User: The target is the class IV aminotransferase from Ornithobacterium rhinotracheale.

Target sequence: MINFNGNIIQSAEAQLDLSNDFFQNGLIITEKLLVASHKILFAEQHYFNLMAAMRMSRIEIPLSFTPEFFENQINQLLEEFVQENLGVRFDILYHKNKINFVVRAQEISQLYRFEDYAMDLYRESFVSNTFFDRINFLSPVDHILGIYCQENDFSDLLLQNDKKELARSLKGSIFVIKGTTISTPSIEDGAKSSVLRNKILDTAKKLPEFDEVQEGGVFPFAVTKADEAFVAIDGQGIVSLKGFKKTKFSNEYTQSIVNQLFGI

Starting nanobody sequence: QLQLVESGGGLVQPGGSLRLSCEASGFTFSDLFLGWYRQAPGKQRELVAFINTNGKTLYADSVKGRFTISRDNAKNTVYLQMNSLRPEDTAIYYCAAYSFDPDRPGVYWGKGTPVTVSS

Predicted starting complex, target first:
């Protein structure tokens, strides 16, 4: 079941007219979020993040697209699910001043995992950090890199900018902890707009375990030198790495952040 | 610093009128969506009126035809003209600004201005 323009239907019943110019000239903007214990996490922030992405894309926000509308469209879909924890994807499909939206959900068994999460540094290209790279557009490049991960048995991929500093992972935001310092790439380095990323940063600033919260200037070797490393994946949760290359990680400080964010 | 300051509330008799004003500072005002919300004692805060950057408006059914929202971008001010007031309009009225600036997205609230409609 999906929500297509406010209608709860089977996904096989959703149809796009092939005479529609959308396939040639359309835009797809995606906001991914979490539902925990049947409740949308950070709903207001997700609403504003999605609407800001629409404005950056020169899409006029319909007057009916209020925070209440956003939550209502998600909650209508959630009524079709018995599961307490879900990943939600809210897509805006835009073409020639026509806006369609699609809400999808899937079960999440664990909001937090500490596991052998295979990653490698991608060296064949760099991510850019232009104004538009902040927007969560549906990306053919990310899809191609997903195939690359599948071929090499990677769970995710570290991506870098042309200064050879980390920008993000393929699936989310990379964080490293060394001593009492938590670090993540900045928006200027190529990180994407992410409510979960911002909530992690805010949480870390309030926790007594952290003396310093840094954004930007994270080199790939910082991962091999870290005590802990994790990826925040919008719409899926947080995964701590057990290791990277020859480095083994703990998750004590990461668990403090997770406890504060998710109550677990 | 980002601020919203409401004014114009007070005591009025049924059938009377009030004009609420909300002055914004620290924003690029022309880029904001602006609204008036109200909260009666023991009730949830509800939307009263909303106006986008292009001047399009939305009203709660309970106030249509009686209330008018407007904006003056030169004065960084949003107004709520309330006519034909009823006792059920008694509430604290809040100004809200919706920022879609990607660096500072969010909703910002004034402190509220009380409106009492009683004989």

Expert: Every structure here is predicted, and each effect reflects a computed assessment of the interface rather than a measurement.

User: What happens with aspartate in place of the binder's Asn54 and threonine in place of Val107?

Expert: The pair is predicted to be harmful. Asn54 in CDR2 hydrogen-bonds to target Glu60, while Val107 in CDR3 rests against target Glu44 and Phe48. The variant has no reliable pose, so neither the added charge nor the more polar threonine can be singled out. The starting design remains the running best.

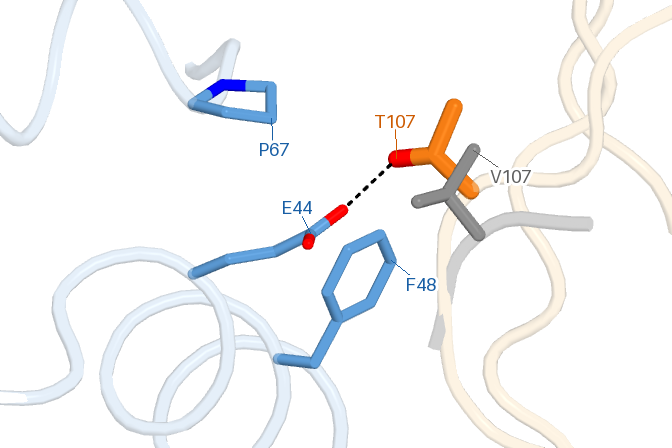
Threonine in place of Val107 near target Glu44, Phe48 and Pro67, with the old side chain gray, the new orange and the target's residues blue. Throughout, dashed lines are the polar contacts of just the one model drawn; only those that persist from model to model count as bonds in the text.

User: What about leucine in place of Lys56?

Expert: This mutation is expected to reduce affinity. Lys56 in CDR2 forms a salt bridge with target Glu60. Uncharged leucine cannot supply that attraction, a likely cause, although the variant's placement is uncertain.

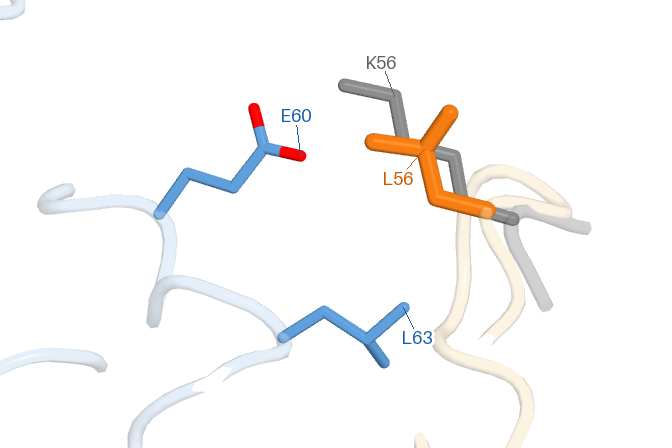
Leucine in place of Lys56, with target Glu60 and Leu63.

User: And glycine in place of Phe33, with leucine in place of Phe100?

Expert: Together they are predicted to be very harmful. Phe33 in CDR1 touches target Ile61, and Phe100 in CDR3 nestles among target Tyr47, Phe48, Met51, Arg55 and Ile61. Removing both rings probably strips away hydrophobic packing, and no dependable pose emerges.

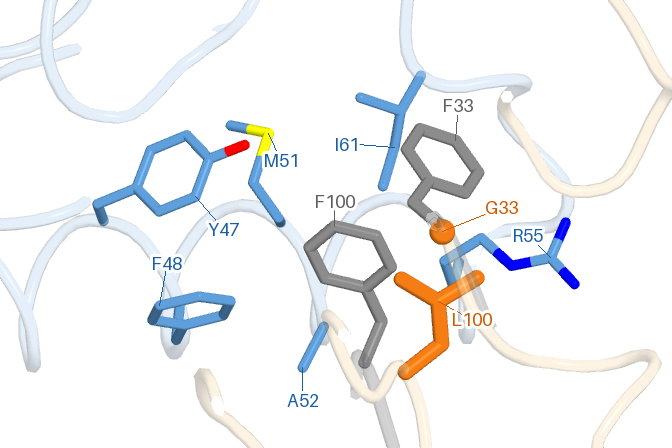
Glycine in place of Phe33 and leucine in place of Phe100, overlaid on the earlier pose near target Phe48, Met51 and Ile61.

User: How do glycine in place of Tyr98 and threonine in place of Pro105 fare?

Expert: They are expected to reduce affinity sharply. Both original CDR3 residues contact target Phe48, and Tyr98 also reaches target Tyr47 and Pro67. The variant cannot be placed confidently; lost packing or a looser loop could contribute.

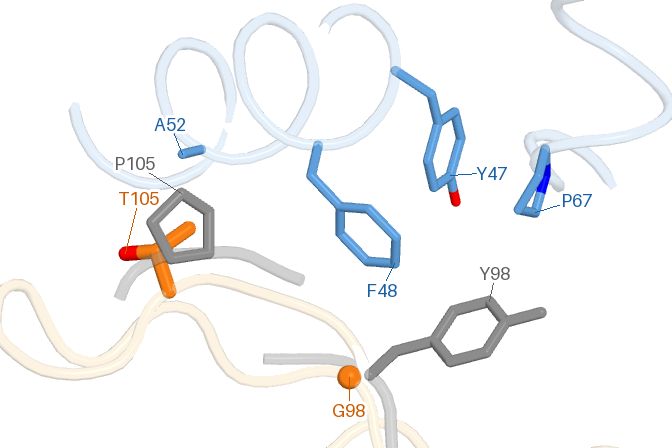
Glycine in place of Tyr98 and threonine in place of Pro105, overlaid on the earlier pose near target Tyr47, Phe48 and Pro67.

User: What does leucine in place of Phe100 do alone?

Expert: Even alone, it is predicted to be very harmful, leaving no convincing pose. Leucine is hydrophobic too, so the target patch around Phe48 and Met51 seems to need phenylalanine's larger, flat ring. This could account for the earlier paired result, leaving the effect of binder Gly33 unknown.

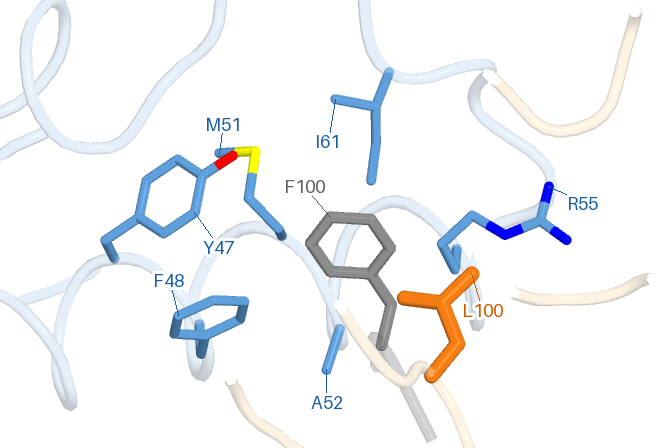
Leucine in place of Phe100, overlaid on the earlier pose near target Phe48, Met51 and Arg55.

User: What about isoleucine in place of Tyr98, plus tyrosine in place of Phe100?

Expert: That variant is predicted to be harmful. Both original rings lie against target Tyr47 and Phe48. Isoleucine removes a ring, and tyrosine adds a hydroxyl in largely nonpolar surroundings. Either might disturb the fit, but the new contacts are unresolved.

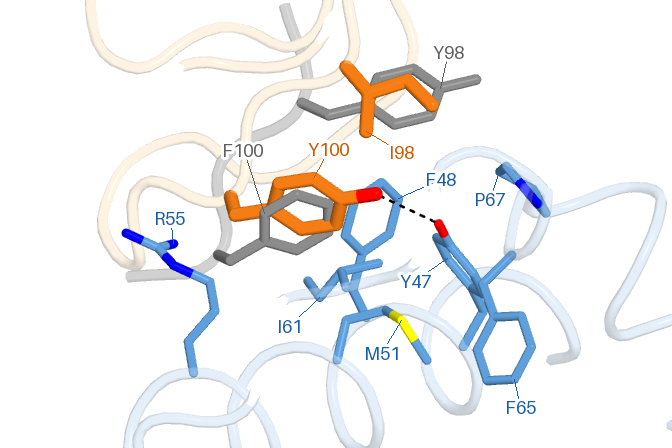
Isoleucine in place of Tyr98 and tyrosine in place of Phe100, with target Tyr47, Phe48 and Pro67.

User: And lysine in place of Pro105?

Expert: It is expected to enhance affinity and gives a new running best. Proline contacts only target Phe48, whereas lysine lies along target Phe48, Asn49 and Ala52 and hydrogen-bonds to Asn49. Its long stem and polar tip apparently suit this helix, even though binder Leu58 loses its packing with target Leu63, and binder Tyr98 with target Tyr47.

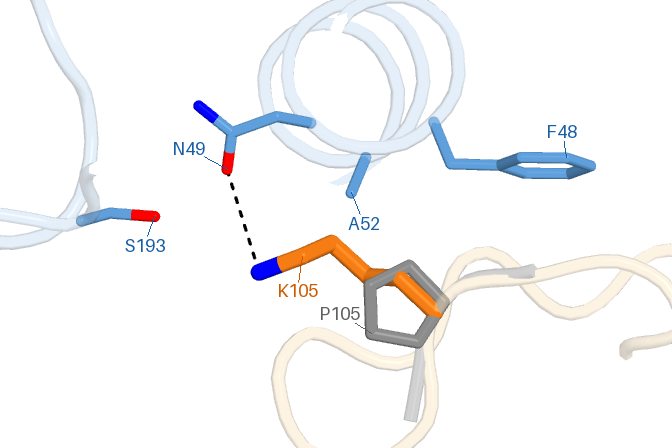
Lysine in place of Pro105, with target Phe48, Asn49, Ala52 and Ser193.

User: How does arginine in place of Pro102 compare?

Expert: It is predicted to be harmful. This CDR3 position keeps its contact with target Met56, but now puts a positive charge beside target Arg134. Repulsion plausibly outweighs the packing that binder Leu58 and Tyr98 regain, and proline stays.

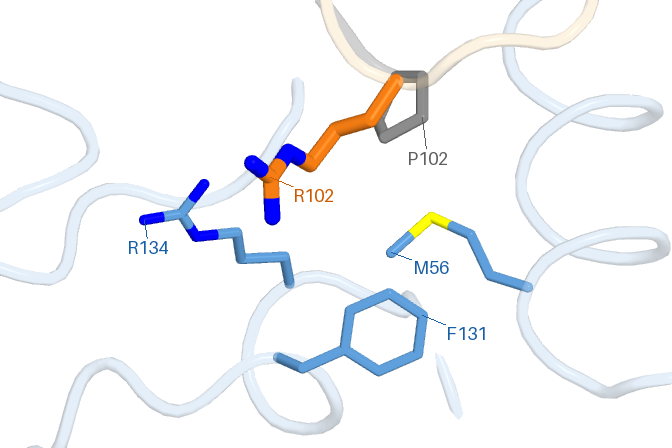
Arginine in place of Pro102, with target Met56, Phe131 and Arg134.

User: What about glutamate in place of Phe100?

Expert: Glutamate is expected to reduce affinity greatly. A carboxylate probably makes a poor substitute for the ring against target Phe48, Met51, Ala52 and Ile61, even with target Arg55 nearby. No trustworthy pose results.

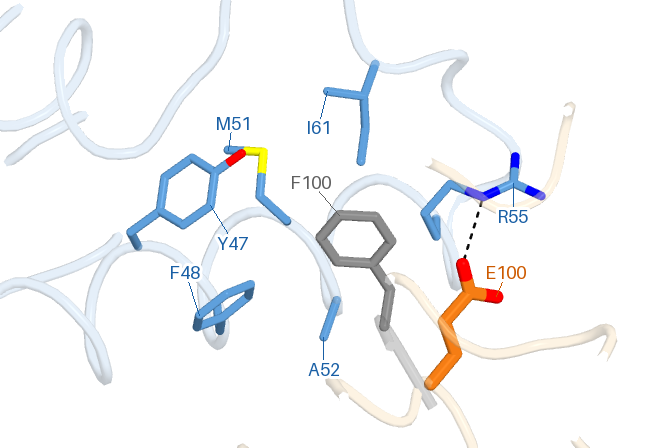
Glutamate in place of Phe100, with target Phe48, Met51 and Arg55.

User: And tryptophan in place of Lys56, with phenylalanine in place of Leu58?

Expert: This CDR2 pair is predicted to be very harmful. Tryptophan cannot keep the salt bridge to target Glu60, and phenylalanine adds bulk where leucine only grazes target Leu63. With the pose uncertain, lost charge and crowding both remain possible causes.

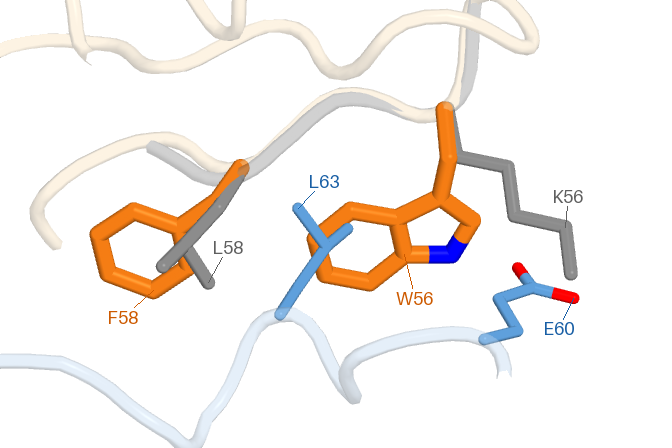
Tryptophan in place of Lys56 and phenylalanine in place of Leu58, overlaid on the earlier pose near target Glu60 and Leu63.

User: What does arginine in place of Val107 do?

Expert: It is predicted to be helpful and joins Lys105 in the running best. Valine here contacts only target Phe48. Arginine keeps that, adds packing against target Glu44 and Pro67, and forms salt bridges with target Glu44 and Glu68, so its reach and charge likely suit this acidic patch. Binder Leu58 also settles back against target Leu63.

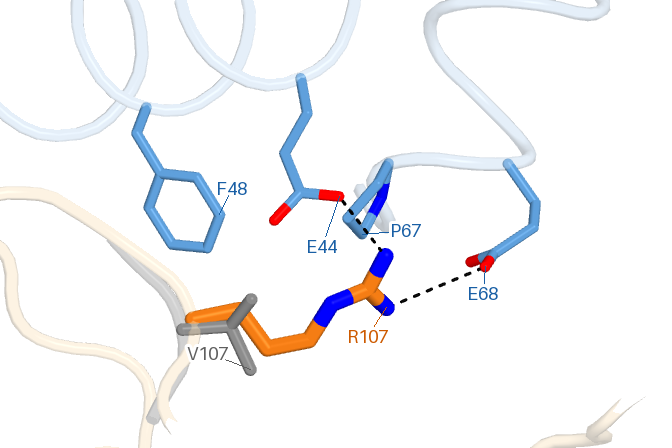
Arginine in place of Val107, with target Glu44, Phe48, Pro67 and Glu68.

User: How about leucine in place of Phe100, with asparagine in place of Arg107?

Expert: The combination is expected to reduce affinity steeply, and its pose is unreliable. It gives up both the ring against target Met51 and the charge facing target Glu44 and Glu68. Leucine alone is already very harmful in the predictions, so asparagine's share is unclear.

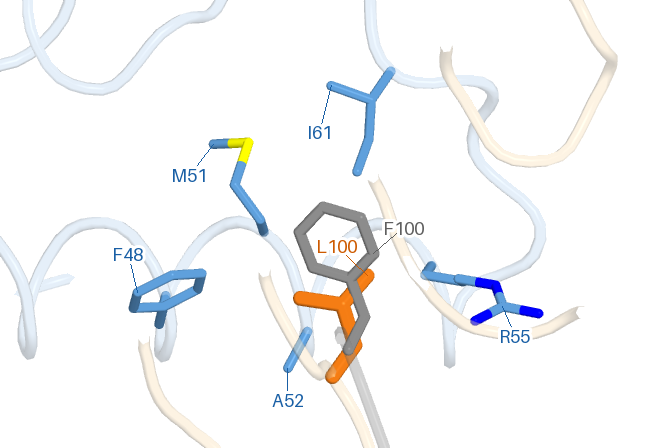
Leucine in place of Phe100, with target Phe48, Met51 and Ile61.

User: And methionine in place of Leu58, with phenylalanine in place of Tyr98?

Expert: The pair is predicted to be helpful, and both carry forward. Methionine retains target Leu63 and reaches Ser64, while phenylalanine adds target Tyr47 to Phe48 and Pro67. Broader packing may explain the gain, though neither mutation is isolated and binder Lys105 loses a hydrogen bond to target Ser193.

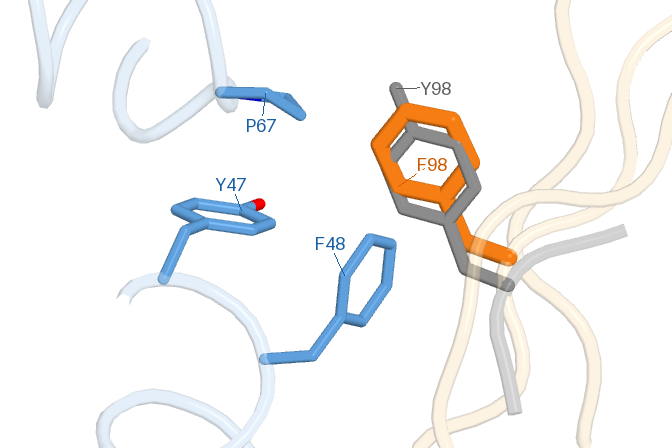
Phenylalanine in place of Tyr98, with target Tyr47, Phe48 and Pro67.

User: What about asparagine in place of Phe50 and glutamate in place of Asn54?

Expert: These CDR2 mutations are expected to enhance affinity, and the variant becomes the running best. Asn50 keeps the contact with target Leu63 and adds a hydrogen bond to its backbone, which phenylalanine cannot make. Asn54 only brushes target Glu60, and Glu54 has no consistent partner. Elsewhere, binder framework Tyr37 gains a hydrogen bond to target Glu68, and binder Phe100 regains target Tyr47. The benefit may therefore partly reflect a shifted fit.

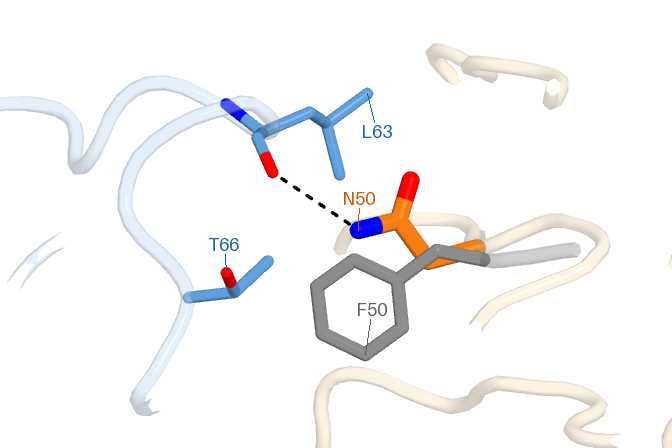
Asparagine in place of Phe50, with target Leu63 and Thr66.

User: And asparagine in place of Gly106?

Expert: It is predicted to be harmful. Either residue at this CDR3 position merely skims target Phe48, so the contacts do not explain the result.

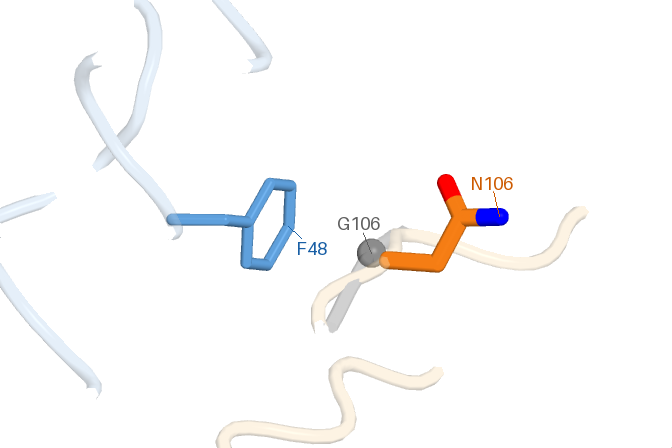
Asparagine in place of Gly106, with target Phe48.

User: How do tyrosine in place of Phe33 and valine in place of Thr57 fare?

Expert: They are predicted to be harmless but bring no clear gain, so the running best stands. Tyrosine preserves the ring's contacts with target Ile61 and Leu63 and hydrogen-bonds to the Ile61 backbone, perhaps just replacing a bond to water. In CDR2, valine, like threonine, scarcely meets target Leu63.

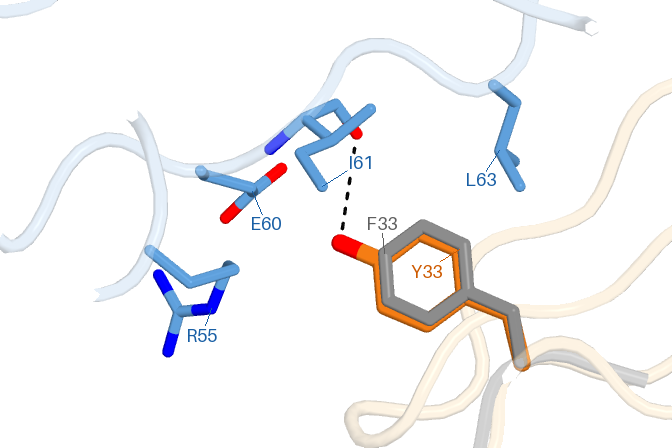
Tyrosine in place of Phe33, with target Arg55, Glu60, Ile61 and Leu63.

User: What about proline in place of Phe100?

Expert: Proline is expected to reduce affinity greatly. It still contacts target Met51, Arg55 and Ile61 but misses Tyr47 and Phe48. Binder Phe98 also loses its packing with target Pro67, and binder Arg107 with target Glu44, suggesting that the ring helps seat the surrounding loop.

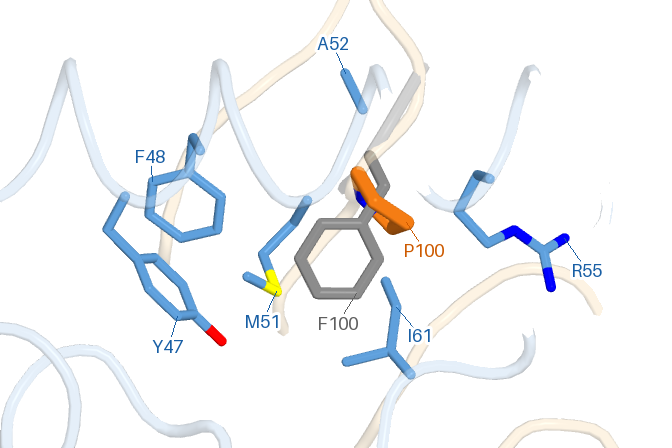
Proline in place of Phe100, with target Tyr47, Phe48, Met51 and Arg55.

User: Which design is best overall, and what does this target want from a binder?

Expert: The best carries Asn50, Glu54, Met58, Phe98, Lys105 and Arg107, which together are expected to enhance affinity greatly over the start.

Final sequence: QLQLVESGGGLVQPGGSLRLSCEASGFTFSDLFLGWYRQAPGKQRELVANINTEGKTMYADSVKGRFTISRDNAKNTVYLQMNSLRPEDTAIYYCAAFSFDPDRKGRYWGKGTPVTVSS

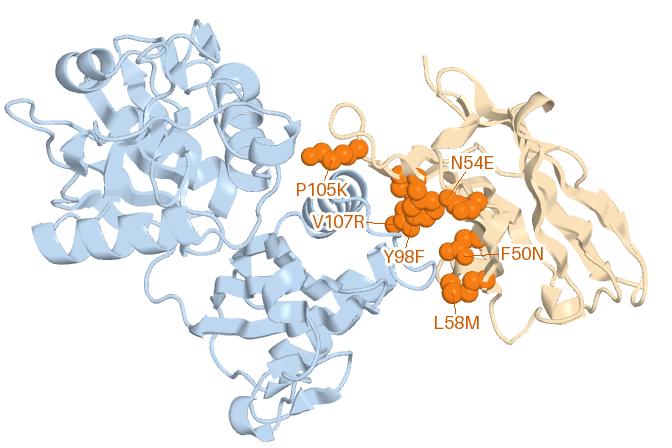
The final complex, with the target pale blue, the binder pale orange and side chains that differ from the start as orange spheres.

The predictions favor an aromatic core in CDR3: phenylalanine at 100 against target Tyr47, Phe48, Met51, Arg55 and Ile61, and a ring at 98 against target Phe48 and Pro67. Around it, they favor long, positive side chains with suitable partners, namely binder Lys105 toward target Asn49 and binder Arg107 toward target Glu44 and Glu68. The target loop from Ile61 to Ser64 is met by the binder's Phe33 ring, flexible Met58 and hydrogen-bonding Asn50, though the evidence for each comes from paired mutations.

The predictions argue against leucine, glutamate or proline at binder position 100, arginine at 102 beside target Arg134, leucine in place of binder Lys56, and asparagine in place of binder Gly106.